# Antibody substitutions at the surface of ThiS

The target is ThiS from Vibrionaceae, a small sulfur carrier protein of thiamine biosynthesis. The site centers on the helical stretch from H22 to L28 and the following loop, A29 to Q33. It is flanked by a strand carrying K11, M13 and D14, and by the charged pair R46 and E50.

Target sequence: MSTIALMVNDKAMDVPPGISLHALLEQLAMPLQATAVAVNEEIVSRPSWETTVLSDGDRIALFQAIAGG

Starting antibody Fv: VH: EVQLQQSGPELVQPGASVKISCKTSGYTFNNYAMHWVKQSHGKSLEWIGGINPLLGITSYKQSFKDKATLTVDKSSSTAYMELNSLTSEDSAVYYCATLRGAYWGQGTLVTVSA VL: DILLTQSPAILSVSPGERVSFSCRASQSVSSILHWFQQRINGSPRLLIEYASNLLSGIPSRFSGSGSGTDFTLTINSVESEDIADYYCQQSGYDPLTFGSGTKLEIK

Here is the predicted structure of the unmutated complex.
């Protein structure tokens, strides 16, 4: 039962190897339509969440996407 | 082994509130959000919302935003859902679930009497 | 909200037969669709995540396929313990939604 370690908003958490960014957001019950995501300081757009596979040591920033109109 | 133990059945009157507990063991509580799901008699499952203990963030289905309140107690690894202003339409079995749906509590029957 | 339509409502098959459950989404959910089993008086049990990934401990007679809007759960040789309701569930869009279910009967 191996895990990899992530930093999510500067908090450590262990997750299964091979987890996608979308699966991480589900694991945290993030509001999918209102969440913006960066991995290692690069924004990842919603169409890429399912195909973005996370690696040990990745830094994930989650924040509210406030629509300007 | 992962276990989710829910509080027992509730029989309540209209207008009352109930608070359902979901006590967990066998996994790192902060690593996984807790989801809550409603199942009315003879009907499908309906997602209510989720709460992640790591970040303290909650999300709700819009129709439950004024009905349900999700909280956690990290020290006891327990999640809670409070349902307010109960009506007969709230009579259902309520489940907690975690590890992205891999583990579910046994369900809590809430019956709102006429 | 994403509507998941499951058909038929009831499947009635003999032991050892192959059976397939259909789930259609009102818009594409990519591969972000999951399958649950619920036996009478039981809690839902996750069988398959992300359309085709079988969970540990689930018998290999279960499989899933599909992407976009059309998804299939298959049991390649039905056993009596498979009597249950089967639900699909999507998590590609908020709110998370479940299908109406298909009841499996063994005749």
């Amino acid at each position: 039962m191996s895990t990899i370690a992530l930093m999510v908003n500067d908090k450590a958490m262990d997750v299964p190897p091979g987890i996608s960014l979308h699966a991480l957001l589900e694991q945290l019950a993030m509001p999918l339509q209102a969440t913006a995501v960066a991995v290692n300081e690069e924004i990842v757009s919603r169409p890429s969440w399912e195909t973005t596979v996370l690696s040990d040591g990745d830094r994930i920033a989650l924040f509210q996407a406030i629509a300007g109109g | 082994e992962v276990q989710l133990q829910q509080s027992g059945p509730e029989l309540v009157q209209p207008g009352a509130s109930v608070k359902i507990s979901c006590k967990t063991s066998g996994y790192t509580f902060n690593n996984y959000a807790m989801h809550w799901v409603k199942q009315s008699h003879g009907k499908s499952l309906e997602w209510i919302g989720g709460i992640n203990p790591l970040l303290g963030i909650t999300s709700y289905k819009q129709s439950f935003k004024d009905k349900a309140t999700l909280t956690v107690d990290k020290s006891s690894s327990t999640a809670y859902m409070e349902l307010n202003s109960l009506t007969s339409e709230d009579s259902a079995v309520y489940y907690c679930a975690t590890l992205r749906g891999a583990y579910w509590g046994q369900g809590t029957l809430v019956t709102v009497s006429a | 909200d994403i509507l998941l339509t499951q058909s038929p409502a009831i499947l009635s098959v003999s032991p050892g037969e192959r059976v397939s459950f259909s789930c259609r989404a009102s818009q594409s959910v990519s591969s972000i669709l999951h399958w649950f089993q619920q036996r009478i008086n039981g809690s839902p049990r996750l069988l398959i995540e992300y359309a085709s990934n079988l969970l540990s401990g689930i018998p290999s007679r279960f499989s899933g396929s599909g992407s976009g809007t059309d998804f299939t759960l298959t049991i390649n040789s039905v056993e009596s313990e498979d009597i249950a309701d089967y639900y699909c569930q999507q998590s590609g869009y908020d709110p998370l939604t479940f299908g109406s279910g298909t009841k499996l009967e063994i005749k």

All structures and binding outcomes here come from computation, not measurement. Numbering is sequential along each chain. Antibody residues are marked heavy or light, and unmarked residues belong to the target.

## Heavy N52->V

In silico, this variant's affinity falls far below that of the starting sequence. Heavy N52, in CDR-H2, rests against L28 and hydrogen-bonds to its backbone. Valine cannot make that bond, which may explain the drop, but the variant has no reliable pose to inspect.

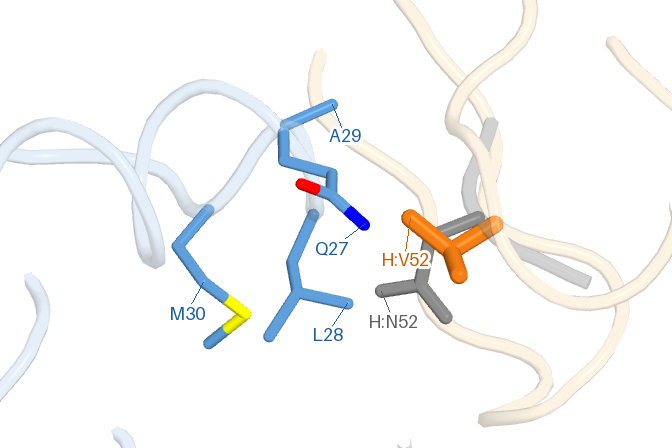
Heavy N52->V near Q27, L28, A29 and M30, with the old side chain gray, the new one orange and target residues blue. In every panel, a dashed line is a polar contact in that particular model; a bond that most other predictions lack is treated as absent in the text.

## Light Y93->L

Light Y93->L may leave the antibody about as potent as the parent sequence. The CDR-L3 tyrosine lies against R46, while leucine only grazes L32 and Q33, and light D94 gains a bond to the Q33 backbone. The ring looks dispensable, but the parent sequence stays.

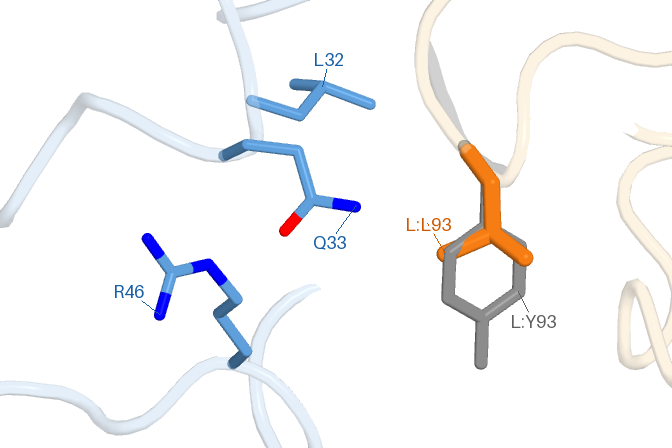
Light Y93->L beside L32, Q33 and R46.

## Heavy N31->H

This change seems to help predicted binding. In CDR-H1, histidine keeps asparagine's contact with M13 and its hydrogen bonds to the D14 backbone and, through its own backbone, to Q27. It also packs against D14, so the ring may cover more of the strand without sacrificing polar contacts. Light D94 again gains a bond to the Q33 backbone. This becomes the parent sequence.

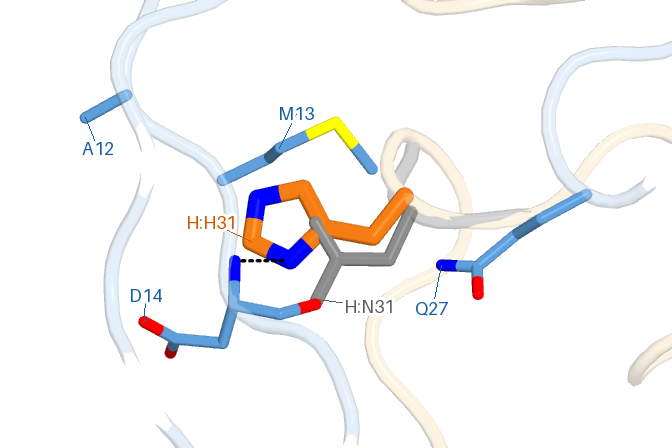
Heavy N31->H with A12, M13, D14 and Q27.

## Heavy N52->S / heavy R100->I / light Y93->V

Computed affinity declines relative to the parent sequence. Heavy S52 still touches L28 but misses its backbone bond. In CDR-H3, heavy I100 covers A23, E26 and Q27 as arginine does, without the bond to Q27, and light V93 only brushes L32 and R46. Any of these could contribute, though the first fits the poor result with valine at heavy 52.

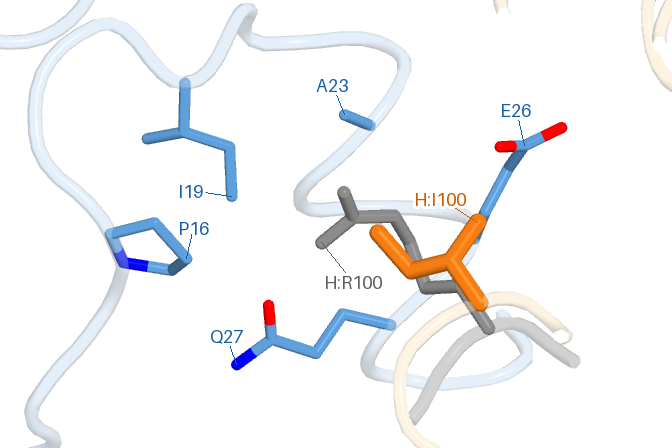
Heavy R100->I among P16, I19, A23, E26 and Q27.

## Heavy H31->S / heavy Y32->N / light Y50->K

These substitutions may make the antibody less potent. Heavy S31 gives up both packing and bonding with D14. In CDR-L2, light Y50 touches A23 and bonds to E26, whereas lysine hardly reaches the target and forms no salt bridge despite its charge. Heavy N32 adds a bond to Q27, apparently too little to compensate.

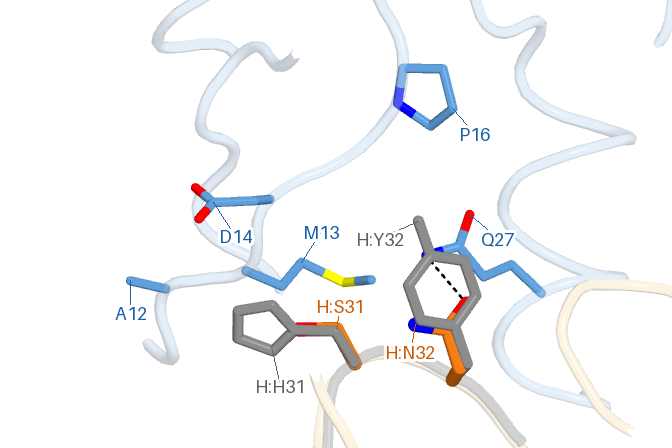
Heavy H31->S / Y32->N with A12, M13, D14, P16 and Q27.

## Heavy A33->V / heavy L55->F / heavy S59->F

This combination seems to hurt predicted binding badly, and no dependable pose emerges. Heavy A33 sits against L28 and A29 with a backbone-to-backbone bond to Q27, so room there is probably scarce. Phenylalanine at heavy 59 removes the hydroxyl that bonds to the A29 backbone, while heavy L55 is only peripheral. The three effects cannot be separated.

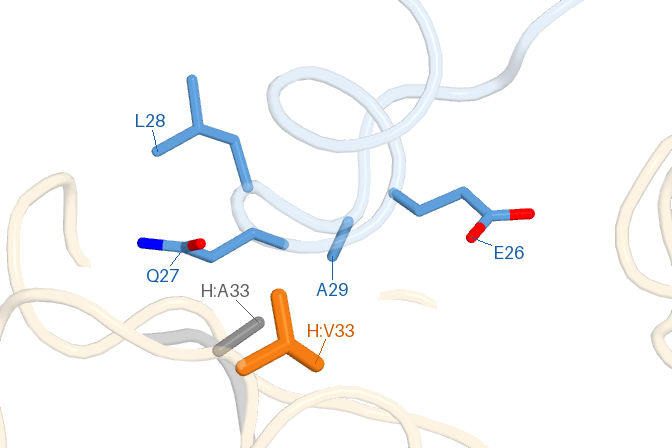
Heavy A33->V beside E26, Q27, L28 and A29.

## Heavy Y32->V / heavy L54->I

Modelled affinity drops far below the parent sequence's. Heavy V32 still contacts Q27. Heavy I54 keeps K11 and M13 but loses L28, and heavy H31 loses its D14 packing and its backbone bond to Q27. Both new side chains branch close to the backbone, which might shift the loops.

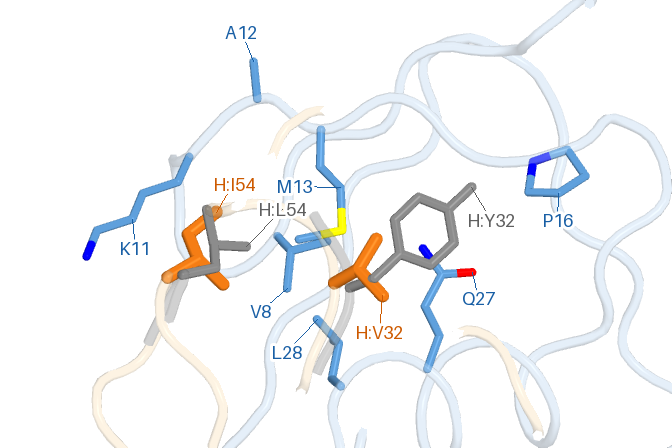
Heavy L54->I / Y32->V with V8, K11, A12, M13, P16, Q27 and L28.

## Heavy Y32->S / light G92->Y

This pair may make the antibody more potent, and it joins the parent sequence. Heavy S32 touches Q27 as tyrosine does, and light Y92 keeps glycine's backbone bond to R46. Nearby, light D94 rearranges its hold on Q33, and light S91 loses a backbone bond to H22. These contacts do not readily explain the gain.

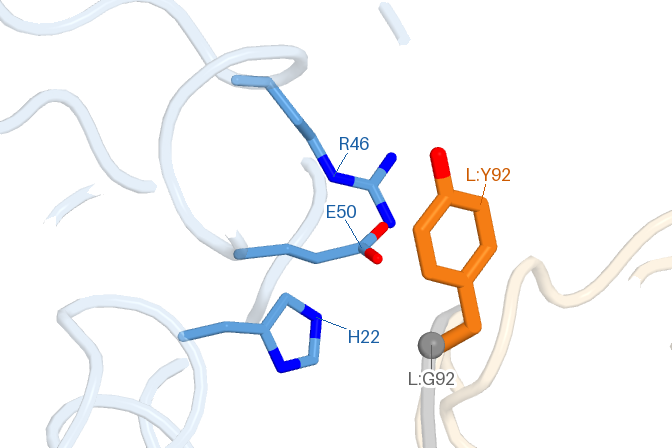
Light G92->Y near H22, R46 and E50.

## Heavy H35->T / light S91->T / light Y93->N

Together these seem to help predicted binding, and all are carried forward. Light N93 packs against Q33 and bonds to R46, both of which the tyrosine only skims in the parent sequence. A small amide plausibly suits these polar neighbors. Light T91 preserves the hydroxyl bond to E26, and light Y92 gains a backbone bond to H22. Heavy T35 gives up histidine's contact with A29, and light D94 stops packing on Q33. No single substitution can take the credit.

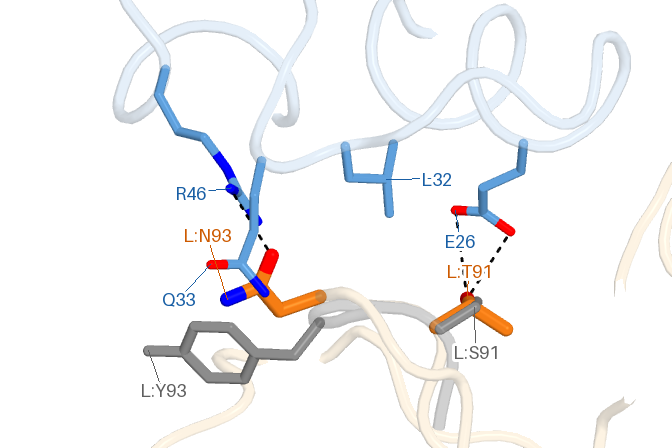
Light S91->T / Y93->N with E26, L32, Q33 and R46.

## Heavy R100->L

In silico, affinity is on par with the parent sequence, which is retained. Leucine stays against E26 and Q27 but loses arginine's A23 contact and Q27 bond. Light Y50 gains packing on E26, while heavy S32 slips off Q27. Neither the charge nor the hydrogen bond at heavy 100 appears essential.

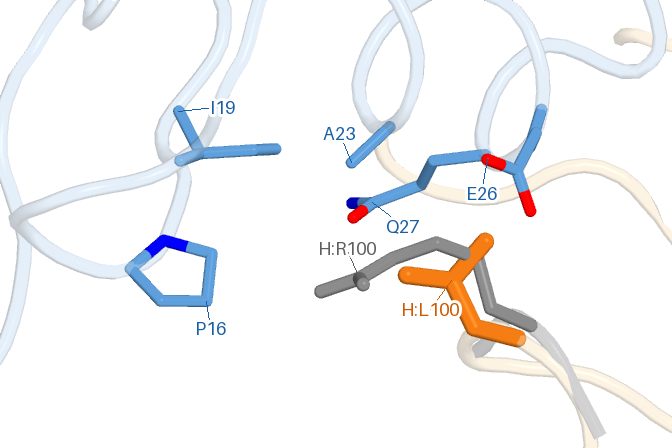
Heavy R100->L among P16, I19, A23, E26 and Q27.

## Heavy H31->N

Restoring asparagine may leave the antibody equally potent. It now makes the same contacts as histidine, including the D14 packing it lacks in the starting design. Histidine stays, but its earlier advantage seems to depend on the surrounding sequence.

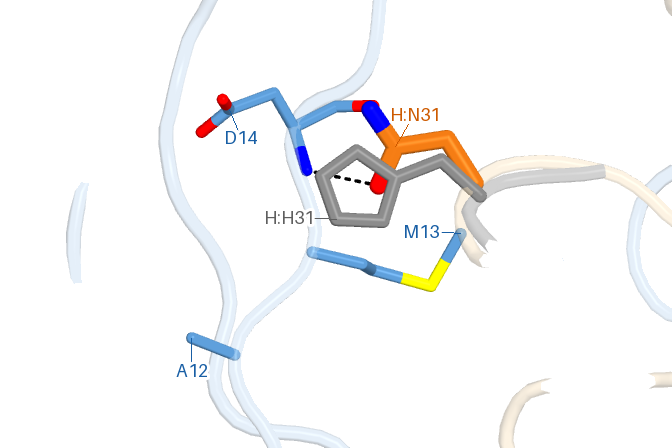
Heavy H31->N beside A12, M13 and D14.

## Heavy G50->S / heavy I57->L / heavy R100->V

These changes seem to hurt predicted binding. Heavy S50 grazes A29 as glycine does, and heavy L57 keeps M30. Heavy V100 shows the same contact changes as the tolerated leucine. A further loss is the heavy S59 bond to the A29 backbone, so a disturbed CDR-H2 is one possible cause.

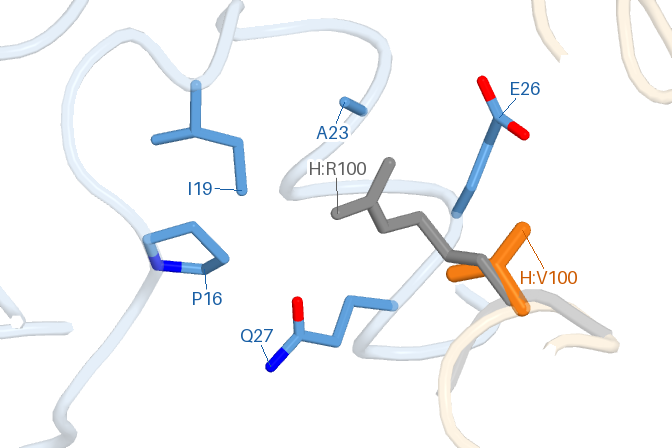
Heavy R100->V among P16, I19, A23, E26 and Q27.

## Heavy G50->Y / light N93->Y

Computed affinity falls steeply, and the pose is too uncertain to read. Light Y93 removes the amide that bonds to R46, but earlier parent sequences accommodate tyrosine there. The likelier problem is heavy 50, where a large ring replaces a glycine next to A29.

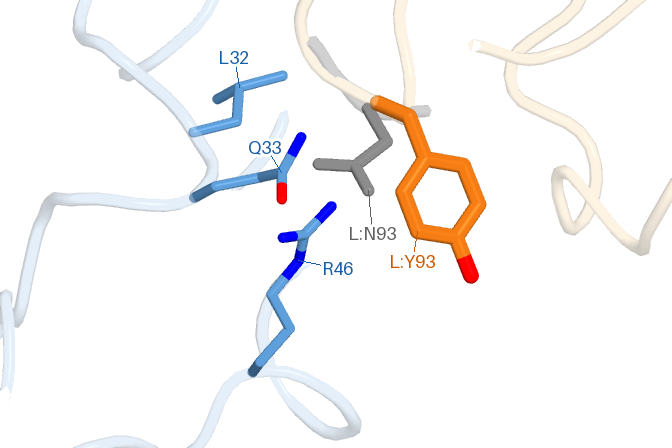
Light N93->Y, laid onto the earlier design's pose, with L32, Q33 and R46.

## Heavy S32->F / light S31->T / light T91->L

This variant may be less potent than the parent sequence. Light L91 still packs against E26 but has no hydroxyl to offer the carboxylate, a plausible cost. Heavy F32 keeps Q27, light 31 remains marginal to E50, and heavy R100 loses A23.

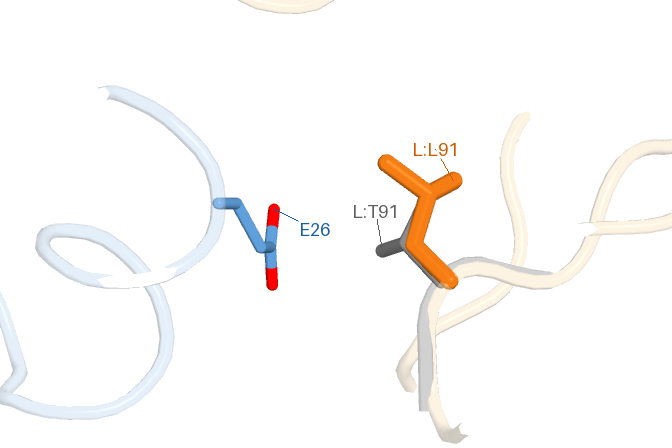
Light T91->L beside E26.

## Heavy A33->F / light Y92->F / light D94->E

This set seems to hurt predicted binding severely. Heavy F33 keeps the backbone bond to Q27 but trades L28 for E26, and heavy S59 loses its bond to A29. Light F92 loses the backbone bond to H22. The longer light E94 gives up aspartate's packing and backbone bond with L32. As with valine, extra bulk at heavy 33 is a suspect, though not an isolated one.

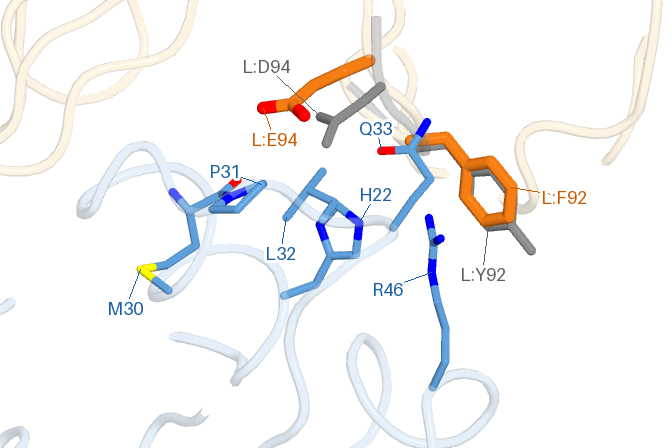
Light D94->E / Y92->F with H22, M30, P31, L32, Q33 and R46.

## Heavy S32->K / heavy G50->Y

Modelled affinity is far below the parent sequence's, with no trustworthy pose. Lysine brings a long, charged side chain to serine's place against Q27. Both variants carrying heavy Y50 fare very poorly, which suggests crowding near A29.

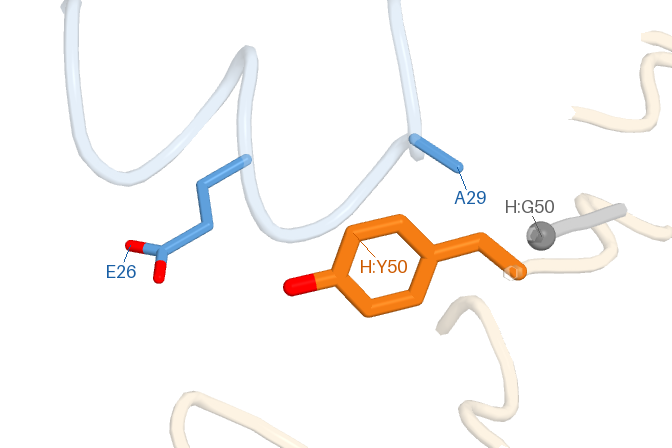
Heavy G50->Y near E26 and A29.

## The resulting design

The best design carries heavy N31->H / Y32->S / H35->T and light S91->T / G92->Y / Y93->N. It is predicted to bind far better than the starting antibody, with a confidently modelled interface.

Final sequence: VH: EVQLQQSGPELVQPGASVKISCKTSGYTFNHSAMTWVKQSHGKSLEWIGGINPLLGITSYKQSFKDKATLTVDKSSSTAYMELNSLTSEDSAVYYCATLRGAYWGQGTLVTVSA VL: DILLTQSPAILSVSPGERVSFSCRASQSVSSILHWFQQRINGSPRLLIEYASNLLSGIPSRFSGSGSGTDFTLTINSVESEDIADYYCQQTYNDPLTFGSGTKLEIK

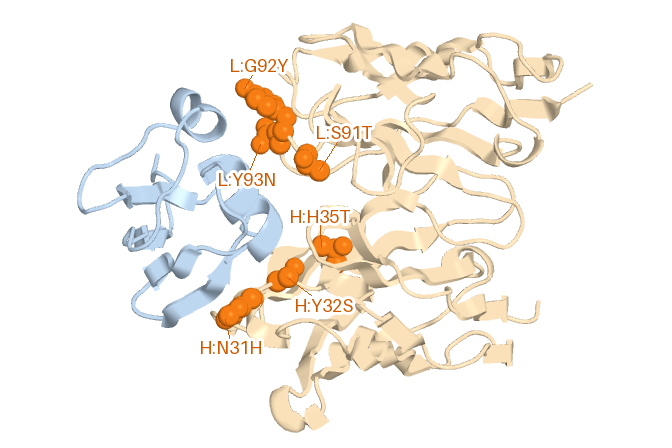
The final complex, with the target pale blue, the antibody pale orange and side chains that differ from the start as orange spheres.

## What ThiS wants from a binder

The predictions favor a close fit along the target's backbone from Q27 to A29, using a small residue at heavy 33, asparagine at heavy 52, serine at heavy 59 and glycine at heavy 50. Around this core, heavy L54 and I57 supply hydrophobic contact with M13 and M30, and histidine or asparagine at heavy 31 bonds to the D14 backbone. Heavy S32 suffices against Q27, and heavy 100 accepts arginine or leucine.

On the light chain, they favor hydroxyls at 50 and 91 for E26 and at 30 for E50. The backbone of light 92 engages H22 and R46, a small amide at light 93 meets Q33 and R46, and aspartate at light 94 reaches the L32 backbone.

The predictions argue against valine at heavy 52, bulk at heavy 33 or 50, and losing the bonds to E26 or the target's backbone. Only the first is tested alone, so the others are inferences from combined substitutions.